# A nanobody against a Pseudomonadota nuclease

An arginine on one of the target's helices is the landmark of this site: the starting nanobody surrounds it with acidic side chains, packing contacts and a backbone hydrogen bond. The target is an SNase domain-containing nuclease from Pseudomonadota, and the sequence shown may be a single domain of it. All structures and binding outcomes here come from computation, not measurement.

Target sequence: MLSETLLCFILFVTNGDTVVANCDHHQIIVRLAAIDAPEKRQDFGIQSKQSLVELCLYKNAEITPRTKDRFGRMVAYVNCAGVDANSEQIRRGMAWVFDKYVTDISLYSLQNSAQSKHKGLWKHSSPTPPWEWRKAIN

Starting nanobody (VHH, 117 residues): QVQLVESGGGLVQSGDSLRLSCTASGRISSNYELGWYRQAPGKRRELVADISNVGVTLYADSVKGRFTISRDNTKDTVYLQMNSLKPEDTAVYYCNAFDLSLGKEYWGKGTQVTVSS

Numbering runs sequentially along each chain and follows no antibody scheme. The arginine is target R91, and target K117 and K119 add further positive charge nearby. Each design is one edit to the baseline, meaning the best binder so far.

## CDR2 and CDR1 around R91

S52Q lengthens a CDR2 serine that rests against target R91. In simulations of the complex, the variant is predicted to bind far less favorably than the baseline. It settles into no reliable pose, so its contacts cannot be read. A plausible cause is too little room beside the arginine.

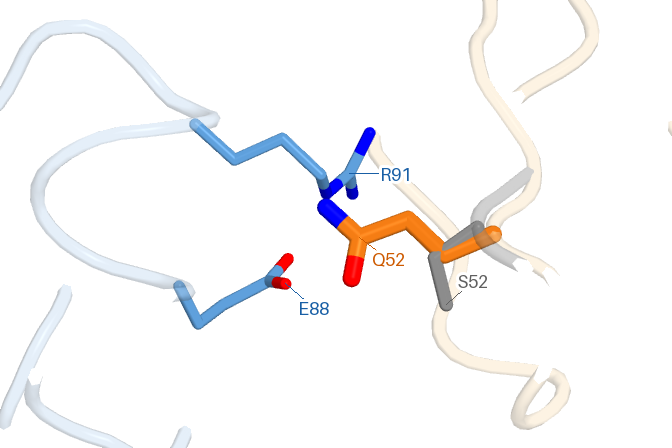
S52Q laid onto the earlier design's pose near E88 and R91, with the old side chain gray, the new one orange and target residues blue. Here and below, any dashes link polar atoms that lie close in one sampled model; the discussion ignores those that don't recur across predictions.

S52N puts a shorter amide in place of the same serine. There is reason to expect that it makes binding much weaker. Again no dependable pose emerges. Both amides are larger than serine, which suggests a tight space at this position.

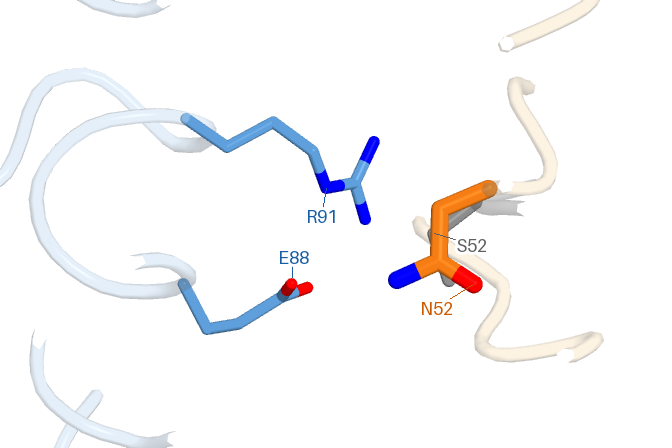
S52N with target E88 and R91.

E33Y replaces a CDR1 glutamate that lies along target R91 and forms salt bridges with R91, K117 and K119. With this edit, predicted binding comes out far weaker than for the baseline. The tyrosine hydrogen-bonds to target E88 and touches R91 and L110, but the salt bridges disappear, and binder S52 and V56 lose their hold on R91. New contacts elsewhere apparently cannot make up for a missing negative charge among these basic residues.

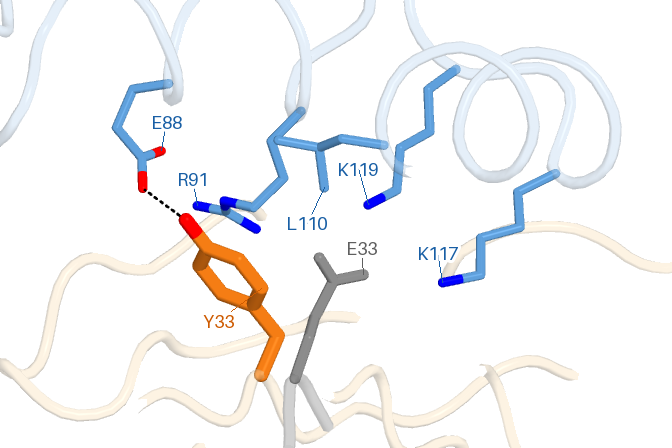
E33Y with target E88, R91, L110, K117 and K119.

V56E changes a CDR2 valine that nestles against target V83 and E88 while its backbone hydrogen-bonds to R91. The binder ends up binding far worse in the model, with no trustworthy pose. The edit probably trades nonpolar packing for repulsion from E88, so an acid need not be welcome just because R91 is close.

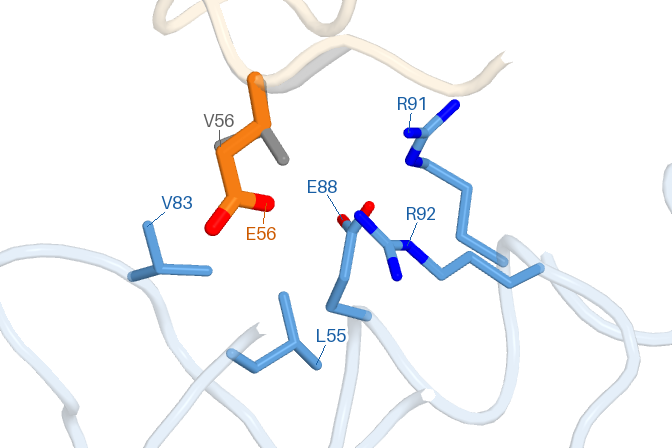
V56E laid onto the earlier design's pose, with target L55, V83, E88, R91 and R92.

T57Q alters the next residue, which hydrogen-bonds to target R92 through its backbone. The variant's computed interaction keeps roughly the strength of the baseline. Glutamine only grazes R92, so neither the threonine side chain nor that bond seems critical. The baseline keeps T57.

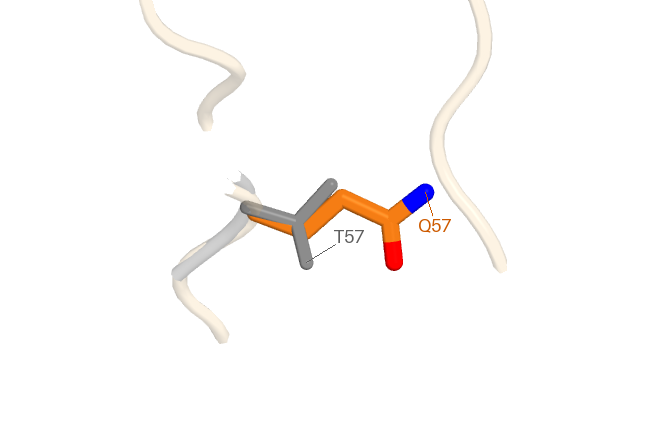
T57Q, with no target residue near enough to draw.

E33D shortens the glutamate that bridges target R91, K117 and K119 while preserving its charge. In simulations, this variant is predicted to bind far less favorably than the baseline. No reliable pose is found. Taken with the tyrosine result, this suggests that the position needs both a carboxylate and the reach of glutamate.

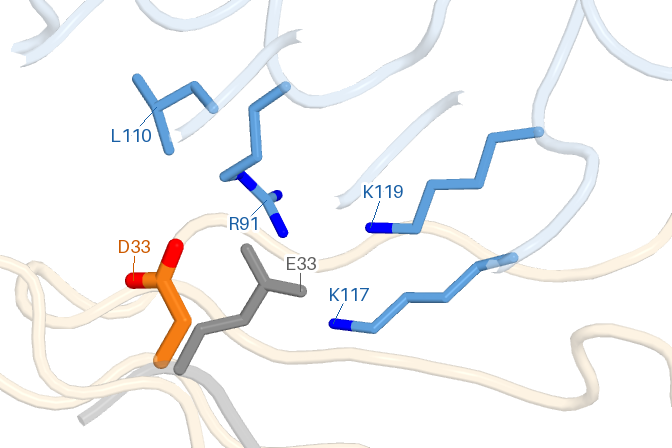
E33D with target R91, L110, K117 and K119.

## CDR3, CDR1 and the helix from S106 to K117

E105D makes the same shortening in CDR3, where the glutamate lies against target K117 and forms a salt bridge with it. There is reason to expect that this edit makes binding stronger. Aspartate retains the salt bridge, and a shorter, less flexible side chain may cost less to hold in place. E105D joins the baseline.

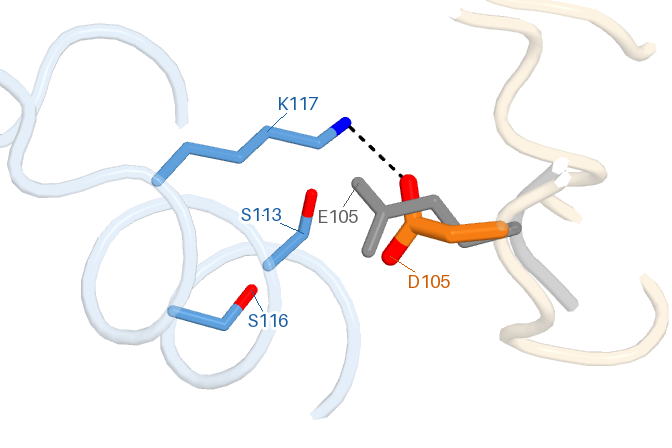
E105D with target S113, S116 and K117.

N31F swaps a CDR1 asparagine that has no lasting contact with the target. With it, modelled binding comes out stronger than for the baseline. The phenylalanine makes no lasting contact either, but binder Y32 now lies against target R91 and L110, and binder F98 also reaches L110. The benefit is probably indirect, through the way CDR1 sits. The baseline now carries N31F and E105D.

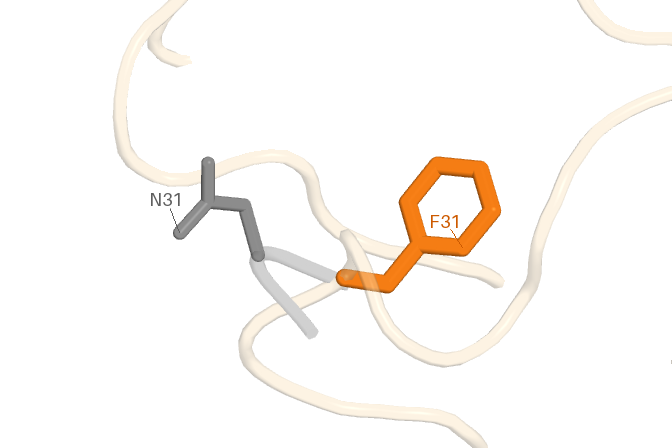
N31F, with no target residue close enough to show.

F98T removes a CDR3 ring that covers target S109, L110 and S113. The binder is predicted to end up binding worse. Threonine gains a hydrogen bond to K117 but gives up that packing. Covering the helix surface around the leucine appears to be worth more than the extra polar contact.

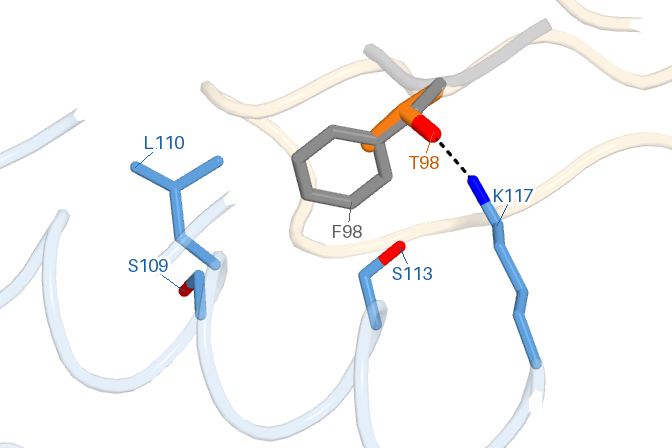
F98T with target S109, L110, S113 and K117.

D105Y replaces the aspartate, which in the current baseline hydrogen-bonds to target S113 and both touches and salt-bridges K117. The variant's predicted interaction loses strength against the baseline. Tyrosine hydrogen-bonds to S116 and leans on S116 and K117, with neither the salt bridge nor the S113 bond. Its ring may be too long to offer a polar group where the aspartate does.

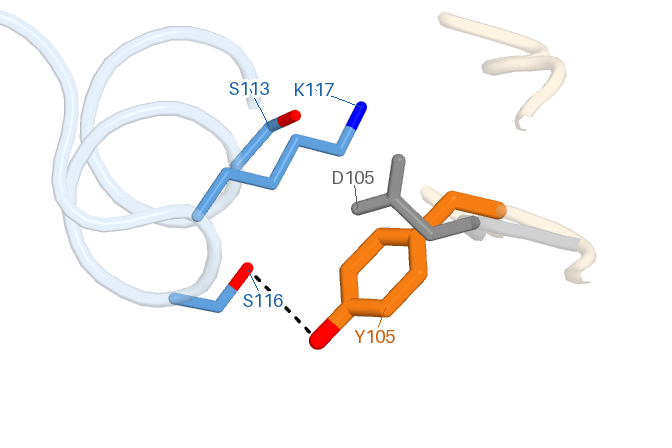
D105Y with target S113, S116 and K117.

G103L adds a side chain to a CDR3 glycine that just brushes target S109. In simulations, the variant is predicted to bind less favorably than the baseline. Leucine makes no more contact than glycine, and binder D105 stops packing against K117. The loop may rely on glycine's backbone freedom to position its neighbors.

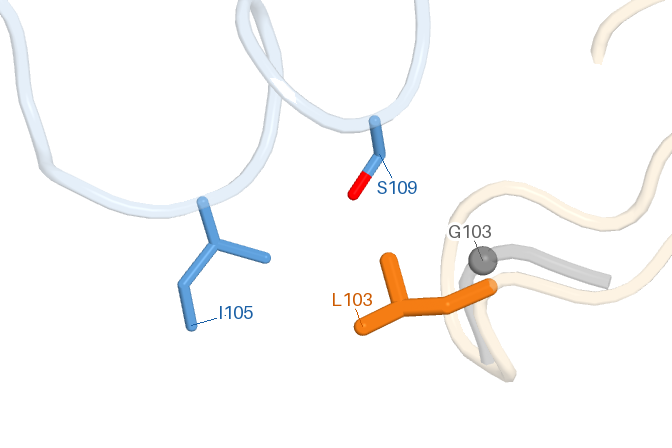
G103L with target I105 and S109.

D105S puts a small neutral residue in place of the aspartate that engages target S113 and K117. Binding is expected to be neither appreciably stronger nor weaker. Serine hydrogen-bonds to K117, and binder L47 picks up contact with K119. A formal charge therefore seems optional here: aspartate and serine, both short and polar, are favored over the longer glutamate and tyrosine. D105 stays in the baseline.

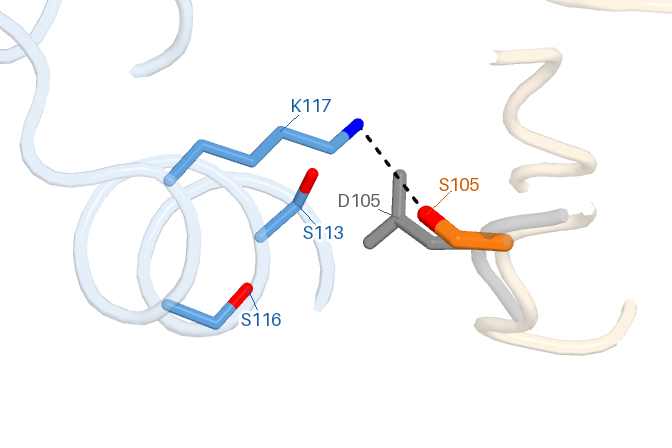
D105S with target S113, S116 and K117.

## The basic patch and its rim

D50Y replaces a CDR2 aspartate that forms salt bridges with target R91 and K119. With this edit, computed binding comes out far weaker than for the baseline. The nanobody adopts a different pose, in which the tyrosine hydrogen-bonds to target R66 and touches Y101. Lost charge, added bulk or both probably undo the original arrangement, so these new contacts are a poor guide for further design.

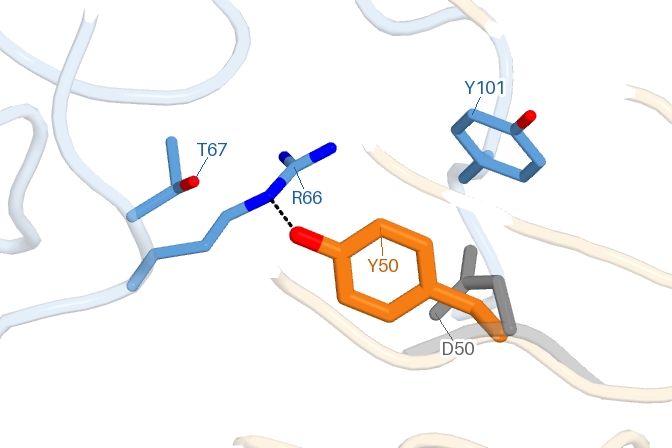
D50Y, with the old binder laid onto the new pose and target R66, T67 and Y101 drawn.

Y32H changes the CDR1 tyrosine that lies against target R91 and L110. In the model, the binder ends up binding about as well as before. Histidine stays on L110 but lets go of R91, suggesting that this particular arginine contact is dispensable. The baseline keeps Y32.

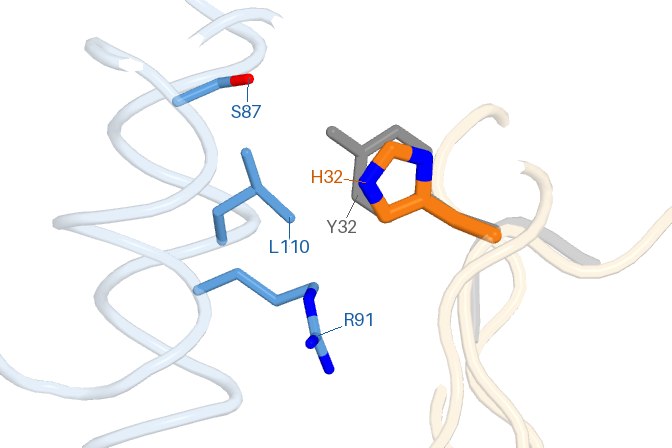
Y32H with target S87, R91 and L110.

Y32F removes only the hydroxyl from that same tyrosine. The variant's predicted interaction loses a great deal of strength against the baseline. Phenylalanine holds no steady contact, and CDR3 loosens too: binder F98 leaves target L110, L100 leaves S106, and D105 loses its bond to S113. Tyrosine and histidine share a polar group that may help seat the ring, although neither shows a hydrogen bond to the target that would explain the difference.

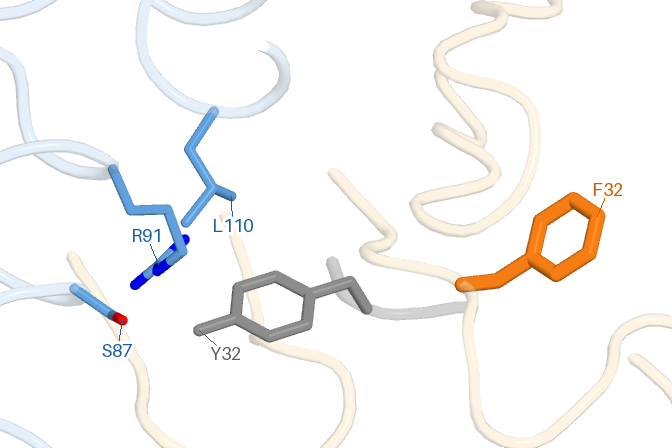
Y32F with target S87, R91 and L110.

L58F enlarges a CDR2 leucine resting on target R92. In simulations, the variant is predicted to bind about as favorably as the baseline. The ring keeps R92 and reaches M94, while binder L47 meets K119. This edge seems to have room for a larger hydrophobic group without rewarding it, and L58 is retained.

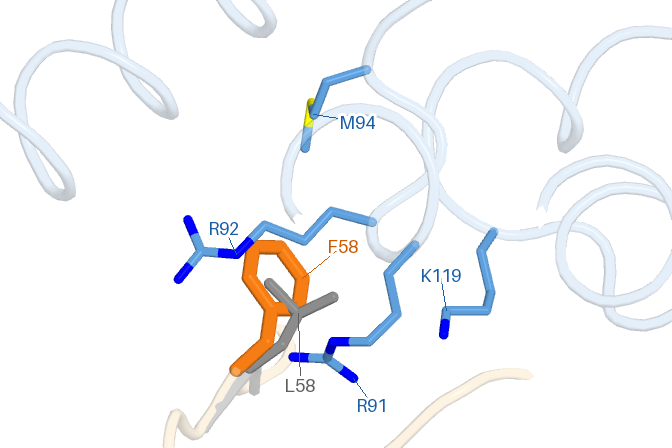
L58F with target R91, R92, M94 and K119.

N96R replaces a CDR3 asparagine that hydrogen-bonds to target K117. There is reason to expect that it makes binding much weaker. The arginine hydrogen-bonds to S113 and touches K117, but brings positive charge close to K117 and K119. Binder E33 loses its salt bridge to K117, and binder L58 and F98 slip off R92 and S109, respectively. Repulsion and crowding are the likely causes.

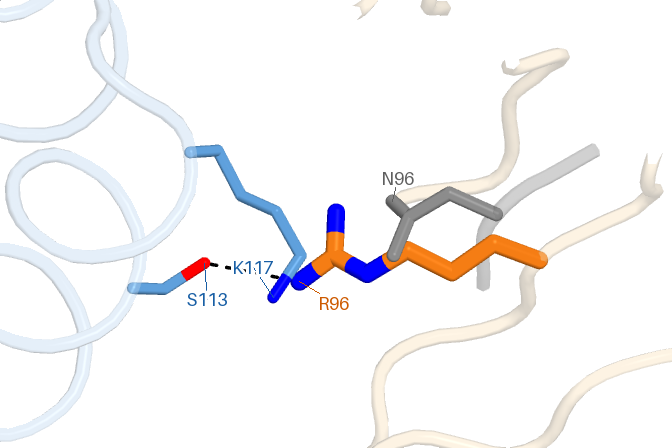
N96R with target S113 and K117.

## What the target wants

The best design overall carries N31F and E105D. It is predicted to bind far better than the starting nanobody, and its interface is modelled with confidence.

Final sequence: QVQLVESGGGLVQSGDSLRLSCTASGRISSFYELGWYRQAPGKRRELVADISNVGVTLYADSVKGRFTISRDNTKDTVYLQMNSLKPEDTAVYYCNAFDLSLGKDYWGKGTQVTVSS

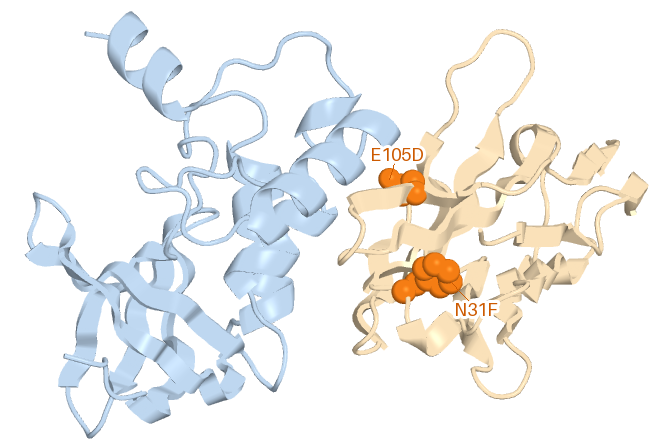
The whole final complex, with the target pale blue, the binder pale orange and the side chains that differ from the start as orange spheres.

The predictions favor a binder that meets target R91, K117 and K119 with well-placed acids: a full-length glutamate at binder position 33 and aspartate at 50. Around them, they favor a small serine at 52, valine at 56 against target V83 and E88, and neutral asparagine at 96. Binder position 105 does best with a short polar side chain, aspartate or serine, facing target K117.

Around target L110, the models prefer phenylalanine at binder position 98 and a polar aromatic, tyrosine or histidine, at 32. Phenylalanine at 31 and glycine at 103 seem to support this surface indirectly. Binder positions 57 and 58 tolerate the edits tried, while Y37, R44, L100 and W107 touch the target but remain untested.

The predictions argue against shortening E33, replacing either central acid with a ring, enlarging S52, adding bulk at 103 or 105, and stripping the polar group from position 32. They also disfavor putting like charges together, whether an acid beside target E88 or a base beside K117 and K119.